The target is the flagellar and swarming motility protein.

Target sequence: MMTYHSSFIKRGYITLQLKFEDANVFVNGDYIVAVKDKGKDGSIVEMTSGQMYYVKETPEKILELLRKLYG

Starting nanobody binder, numbered sequentially along its chain: QVQLQESGGGTVQPGGSLKLSCSAAPELAGRILLMGWFRQAPGQEREFVAGIFTNSGSTYYADSVKGRFTISRDNAMNAVYLQMNSVKAEDTAVYYCAALDVDKADSGGDGFDYWGQGTQVTVSS

A model of the two together, with the target as the first chain:
Amino acid sequence: MMTYHSSFIKRGYITLQLKFEDANVFVNGDYIVAVKDKGKDGSIVEMTSGQMYYVKETPEKILELLRKLYG
Amino acid sequence: QVQLQESGGGTVQPGGSLKLSCSAAPELAGRILLMGWFRQAPGQEREFVAGIFTNSGSTYYADSVKGRFTISRDNAMNAVYLQMNSVKAEDTAVYYCAALDVDKADSGGDGFDYWGQGTQVTVSS
Repeated sequence: MMTYHSSFIKRGYITLQLKFEDANVFVNGDYIVAVKDKGKDGSIVEMTSGQMYYVKETPEKILELLRKLYG
Repeated sequence: QVQLQESGGGTVQPGGSLKLSCSAAPELAGRILLMGWFRQAPGQEREFVAGIFTNSGSTYYADSVKGRFTISRDNAMNAVYLQMNSVKAEDTAVYYCAALDVDKADSGGDGFDYWGQGTQVTVSS
């Protein structure tokens, strides 16, 4: 749960945990083309650019994060 | 039938270099989204080393090998390589090539669908 006190609000972005690196990726939800289900291994997220991320979050969790952004 | 074949393993001195290769069988051409390397030392769990997406070329590395190992690909030859530089005793392991199929939804092994038989790398003086 993150609190922002900045004059800039990050619009449309969610934070996802990379599956194979000890790092996060911050992606613009508006540019997600597909979320491929990998079961207990998480998801592959494809961006409009063609960039792909293998992430720990399930598709259900990613949808939850996107719903918080837009609604 | 062999789907992934590793080569290039052997003995190398600490601080030295070694290049591993993995080729995918022709029937896998166009089906592989991600290729990578795992390794397993005796008595330890198999661990991720490096991976590369075949379409974007994006690469990922375990922290223990960042800056020392480089993964690269040759899509025309349906192959990936692991350049191992500045090797350490802790790099001694069996190295496995692995690949992820574009269409499979559930992976049975560490998020990858196909596995090679492994190639031994031994770092010793």

Every structure here is a computed model of binder and target, and every binding outcome is a prediction, not a measurement.

## L34Q/D110E

The binder's L34, in CDR1, rests against target Y54, while D110, in CDR3, only grazes target K19, F20 and D41. Does L34Q/D110E weaken or strengthen the predicted association?

It weakens it, so the starting design remains the running best. The mutant has no reliably modeled position on the target, which leaves its contacts unknown. A polar glutamine may be a poor substitute for leucine beside an aromatic ring.

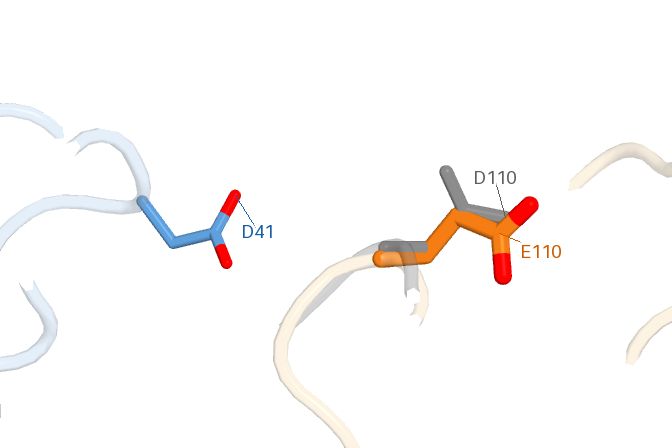
D110E near target D41, with the old side chain in gray, the new one in orange and target residues in blue. These views use one predicted model apiece and draw its polar contacts as dashes; a bond that most other predictions lack is treated as absent in the text.

## S58K/Y60A/A105D/S107R

In CDR2, S58 hydrogen-bonds to target Q51, and Y60 lies against target L18 and E21 while bonding to the M52 backbone. In CDR3, A105 brushes target D37, K38 and G39, and S107 bonds to K38. Would S58K/Y60A/A105D/S107R be a step backward?

Yes, predicted binding worsens, and no dependable arrangement emerges. Losing the tyrosine's ring and hydroxyl could be costly, as could putting like charges beside target D37 and K38.

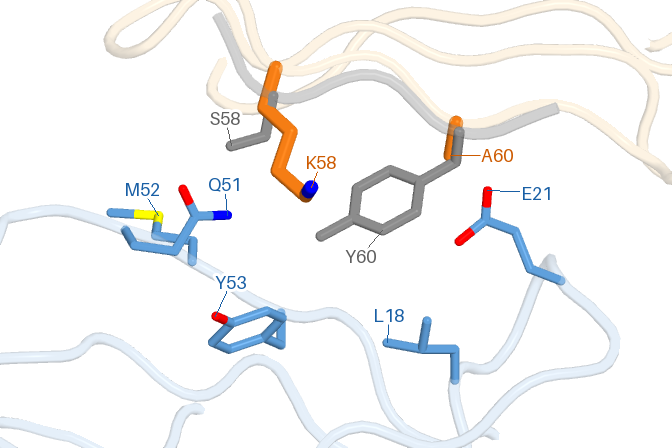
Y60A and S58K with target L18, E21, Q51, M52 and Y53.

## L33I/S107G

L33, in CDR1, sits against target I44 and M52, and S107 hydrogen-bonds to target K38. Is predicted binding lower or higher after L33I/S107G?

Neither; it is essentially the same, and the swaps are not kept. I33 only skims target I44, and G107 lies loosely by target K38 and D41. The serine's hydrogen bond seems dispensable.

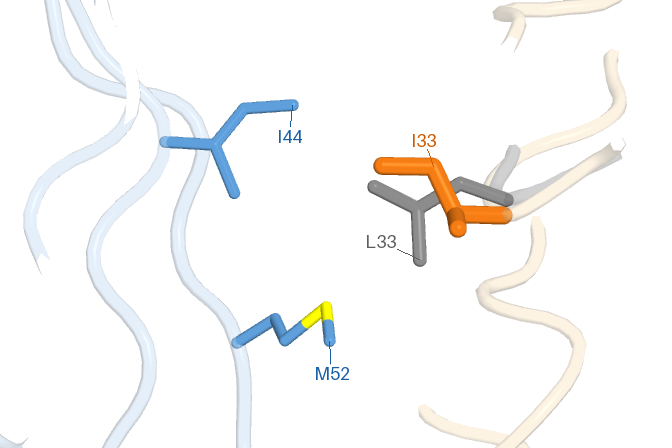
L33I with target I44 and M52.

## N55H/S107H

N55, in CDR2, leans on target M52, and S107 has its bond to target K38. Does N55H/S107H strengthen binding in the model?

No, binding gets weaker, and the complex cannot be placed with confidence. Since glycine is tolerated at 107, the bulk of histidine is a likelier problem there than the missing hydroxyl, though N55H may contribute.

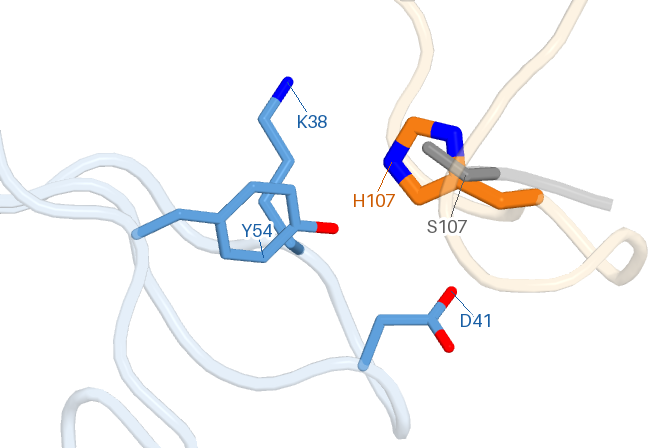
S107H with target K38, D41 and Y54.

## L34V/D113S

L34 contacts target Y54, and D113, in CDR3, lightly touches target K38. Does L34V/D113S weaken or strengthen the computed association?

It weakens it, leaving no trustworthy picture of the contacts. Valine may be too short to reach the target's aromatic rings, and serine gives up a negative charge near the lysine.

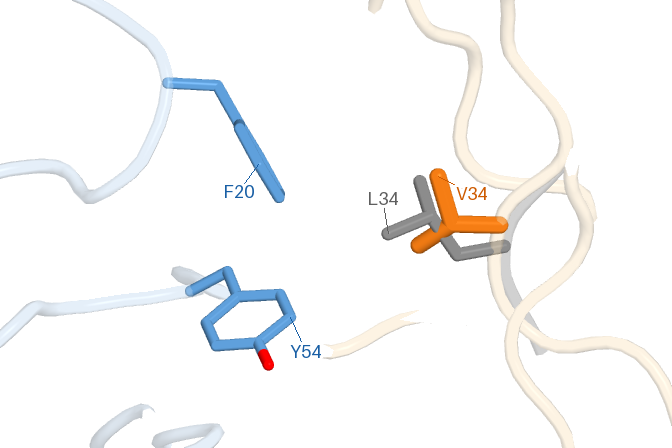
L34V with target F20 and Y54.

## V102A/A105T

In CDR3, V102 hydrogen-bonds through its backbone to target K36, and A105 just reaches target D37, K38 and G39. Would V102A/A105T set this binder back?

No, it is a predicted step forward and becomes the running best. A102 keeps only a light touch on target K36, while T105 settles against target D37. Threonine's modest extra bulk may suit this polar strand, though neither swap is tested alone.

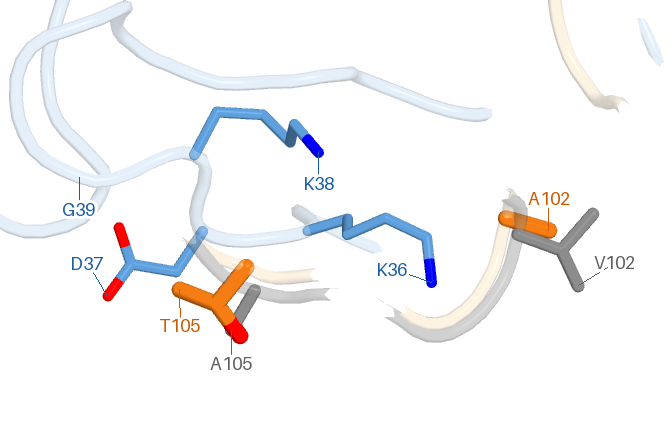
A105T and V102A with target K36, D37, K38 and G39.

## F53Y/S107Y

In the running best, CDR2's F53 nestles against target I44, M52 and Y53, while S107 now only grazes target K38, K40 and D41. Is predicted binding lower or higher after F53Y/S107Y?

Much lower, with no convincing fit to the target. The added hydroxyl at binder position 53 may be unwelcome on a largely hydrophobic patch, and 107 again receives a large side chain.

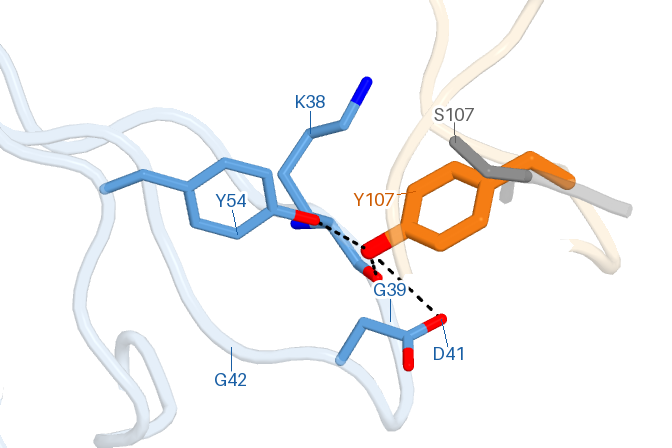
S107Y with target K38, G39, D41, G42 and Y54.

## F53Y/L100F

F53 covers target I44, M52 and Y53, and nearby L100, in CDR3, presses on target K38, I44 and Y54. Does F53Y/L100F strengthen predicted binding?

No, it gets far weaker, and the binder's placement is uncertain. F53Y is common to this mutant and the previous one, which makes it a suspect, but a rigid ring at 100 could also crowd the interface.

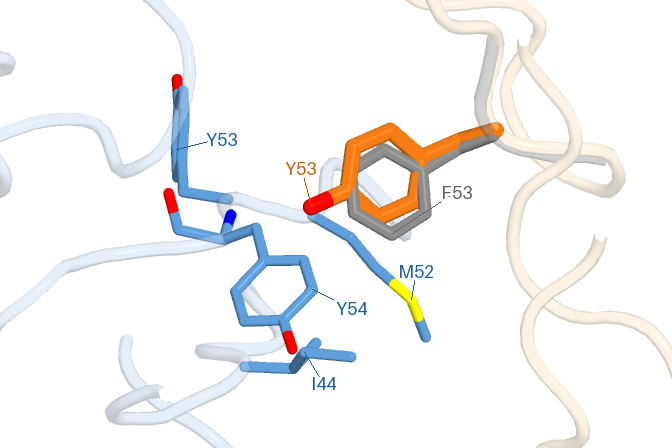
F53Y, laid onto the earlier design's pose, with target I44, M52, Y53 and Y54.

## F53V/S58D/Y60Q/L100R

F53 and L100 share the patch around target I44, S58 bonds to target Q51, and Y60 spans target L18, E21 and M52. Does F53V/S58D/Y60Q/L100R weaken or strengthen the modeled association?

It weakens it greatly, and no credible complex forms. Both aromatic rings disappear and a positive charge arrives beside target K38, so several causes are plausible.

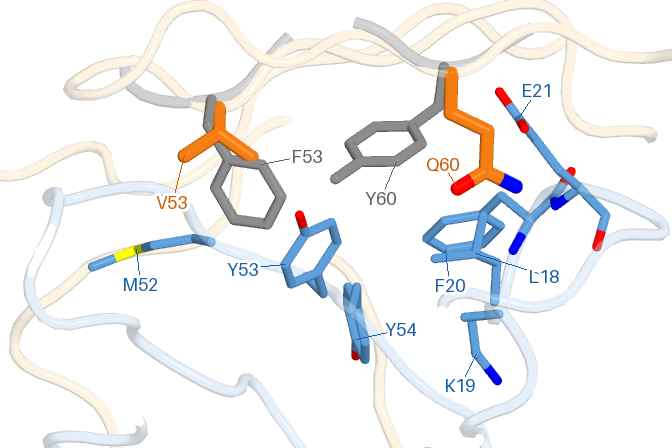
Y60Q and F53V, laid onto the earlier design's pose, with target L18, K19, F20, E21, M52, Y53 and Y54.

## S56A/S58N/L100V/D110T

In CDR2, S56 skims target G50, Q51 and M52, and S58 bonds to Q51. L100 rests on target K38, I44 and Y54, and D110 brushes target K19, F20 and D41. Would S56A/S58N/L100V/D110T be a step backward?

No, predicted binding improves, and all four swaps join the running best. N58 lies against target Q51 and bonds to the M52 backbone, while A56, V100 and T110 touch only lightly. Elsewhere, binder D113 forms a salt bridge with target K38, S107 bonds to K38 again, and the G109 backbone bonds to target D41. The smaller valine may let CDR3 settle closer.

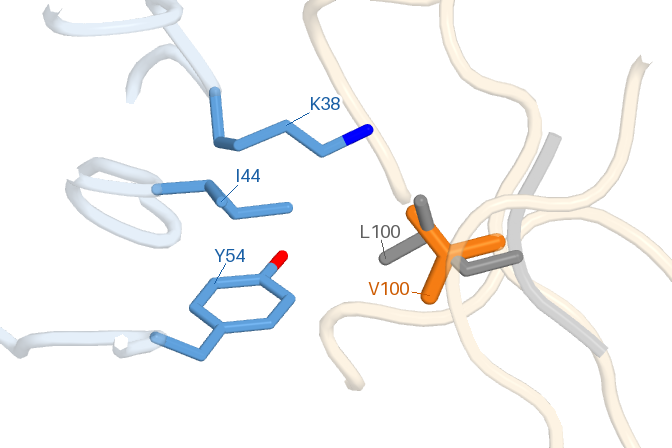
L100V with target K38, I44 and Y54.

## N58S/T110D

N58 contacts target Q51 and the M52 backbone, and T110 sits loosely by target K19, F20 and D41. Is computed binding lower or higher once N58S/T110D restores the original residues?

Neither; it is about level, and the running best stands. Both restored residues make only faint contact, and the binder loses T105's packing on target K38 and G109's bond to target D41. This suggests that the previous gain owes more to S56A, L100V or both.

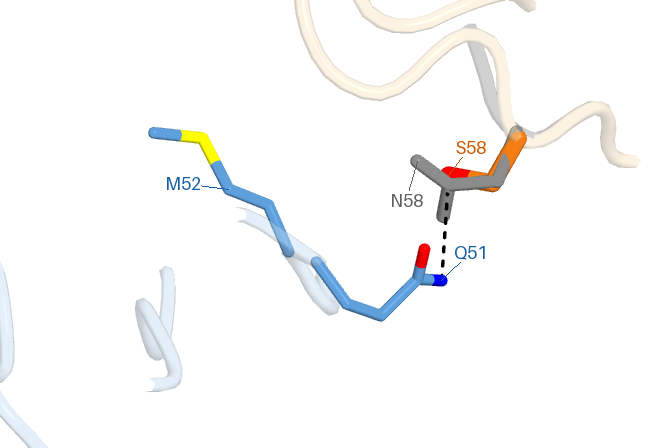
N58S with target Q51 and M52.

## F53V/G111I

F53 lies on target I44, M52 and Y53, and G111, in CDR3, hydrogen-bonds through its backbone to target Y54. Does F53V/G111I strengthen predicted binding?

No, it becomes much weaker, with no reliable binding geometry. Valine probably cannot cover the surface that phenylalanine does, and isoleucine may obstruct the backbone's close approach at 111.

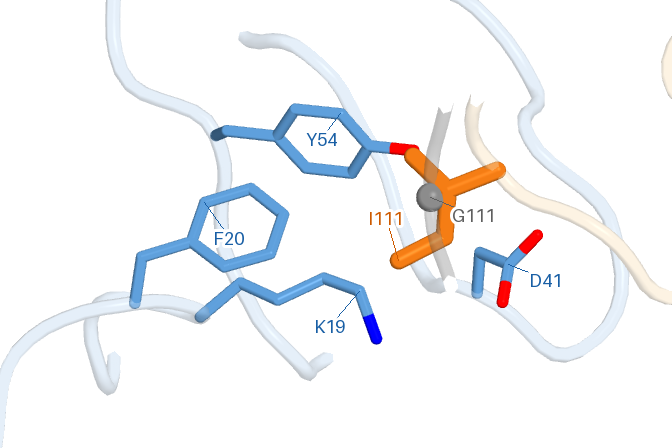
G111I, laid onto the earlier design's pose, with target K19, F20, D41 and Y54.

## A56L/T105L

A56 lightly touches target G50, Q51 and M52, and T105 rests on target D37 and K38. Does A56L/T105L weaken or strengthen the predicted association?

It weakens it. L56 now presses on target G50 and Q51, and binder N55 bonds to the G50 backbone, but L105 packs only against target D37. Also gone are F53's packing on target I44, S107's bond to target K38 and the salt bridge from framework K66 to target E21. The larger side chains may nudge the binder off more useful contacts.

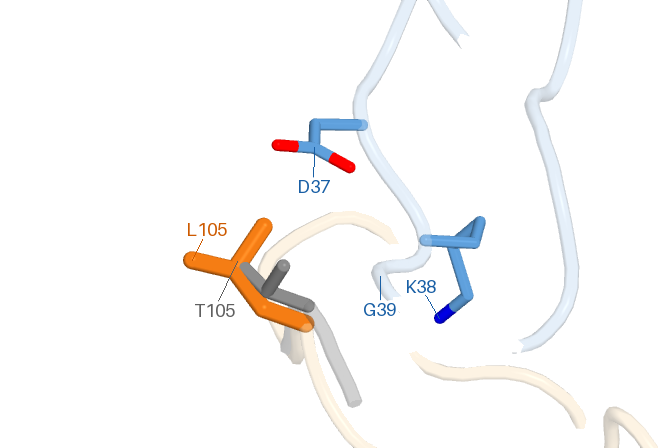
T105L with target D37, K38 and G39.

## A102D/G111T

A102 grazes target K36, and the G111 backbone bonds to target Y54. Would A102D/G111T move this binder backward?

Yes, predicted binding worsens sharply. Yet the D102 and K104 backbones bond to target K36, and T111 keeps the Y54 bond while bonding to target D41 and leaning on F20. Lost are K66's salt bridge with target E21, K104's backbone bond to target K38 and T105's packing on target D37. The contacts do not readily explain so large a drop; the loop may need glycine's flexibility.

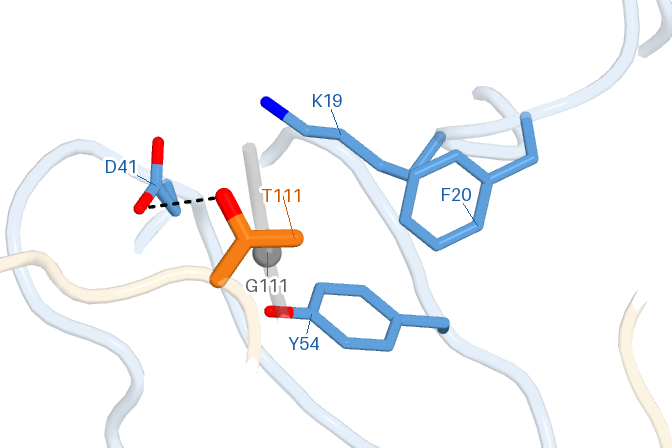
G111T with target K19, F20, D41 and Y54.

## T54L/D106S

The binder's T54, in CDR2, has no consistent contact with the target, and D106, in CDR3, brushes target K38, K40 and D41. Is predicted binding lower or higher after T54L/D106S?

Higher, and this mutant becomes the running best. S106 fits against target D41 and hydrogen-bonds to it, and V100 now packs against target Y54. Replacing an acid with a hydroxyl plausibly turns repulsion from D41 into attraction. L54 still makes no lasting contact, though it could help indirectly.

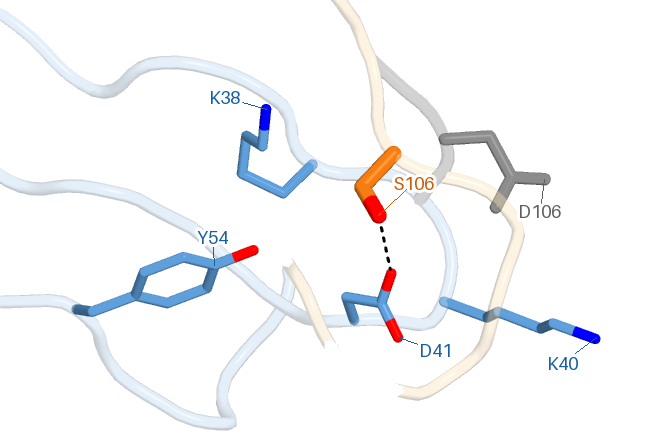
D106S with target K38, K40, D41 and Y54.

## L34M/N55R

L34 rests on target Y54, while N55 has no stable target contact in the running best. Does L34M/N55R strengthen binding in the model?

Yes, it does, and both swaps are kept. M34 lies against target F20, and R55 remains without a lasting partner. A long, flexible, nonpolar side chain may suit this aromatic pocket better than glutamine or valine, although an indirect effect of R55 cannot be excluded.

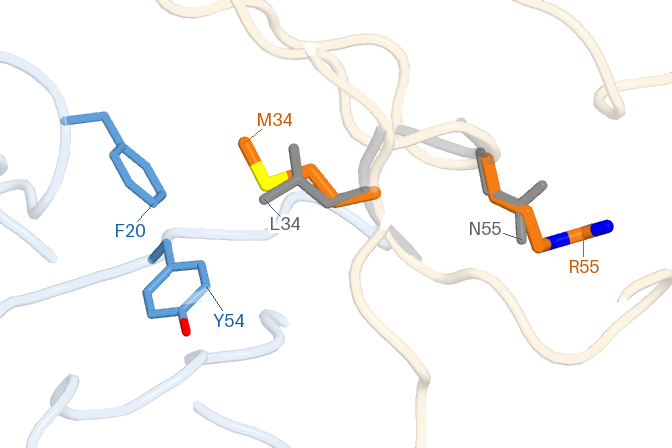
L34M and N55R, with target F20 and Y54.

## The final design

The last mutant is the best overall, with a confidently modeled interface and far better predicted binding than the start. It carries L34M/T54L/N55R/S56A/S58N/L100V/V102A/A105T/D106S/D110T.

Final sequence: QVQLQESGGGTVQPGGSLKLSCSAAPELAGRILMMGWFRQAPGQEREFVAGIFLRAGNTYYADSVKGRFTISRDNAMNAVYLQMNSVKAEDTAVYYCAAVDADKTSSGGTGFDYWGQGTQVTVSS

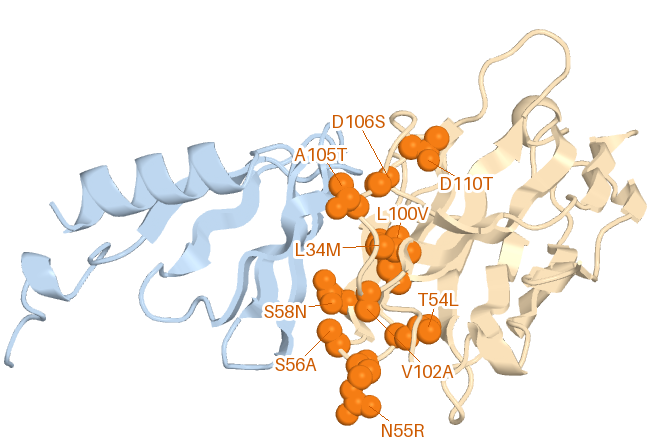
The whole final complex, with the target in pale blue, the binder in pale orange and side chains that differ from the start as orange spheres.

## What does this target want from a binder?

The predictions favor nonpolar cover for the target's F20, I44, M52, Y53 and Y54. Binder F53 lies across I44, M52 and Y53, with L33 alongside. M34, F48 and F112 gather on target F20, and a compact V100 meets target Y54. Y60 supplies both a ring for target L18 and E21 and a hydrogen bond to the M52 backbone.

Around the target's charged stretch from K36 to D41, the models prefer small side chains: alanine at binder position 102, threonine at 105, serine at 106, serine or glycine at 107, and glycine at 111. Backbone bonds from K104, G109 and G111 hold CDR3 in place, while D113 and K66 pair with target K38 and E21. Position 58 accepts serine or asparagine.

The predictions argue against replacing F53, Y60 or G111, putting glutamine or valine at 34, adding bulk at 100 or 107, and placing leucines at 56 and 105 together. Since every mutant combines swaps, these preferences are inferences, best supported where several mutants agree.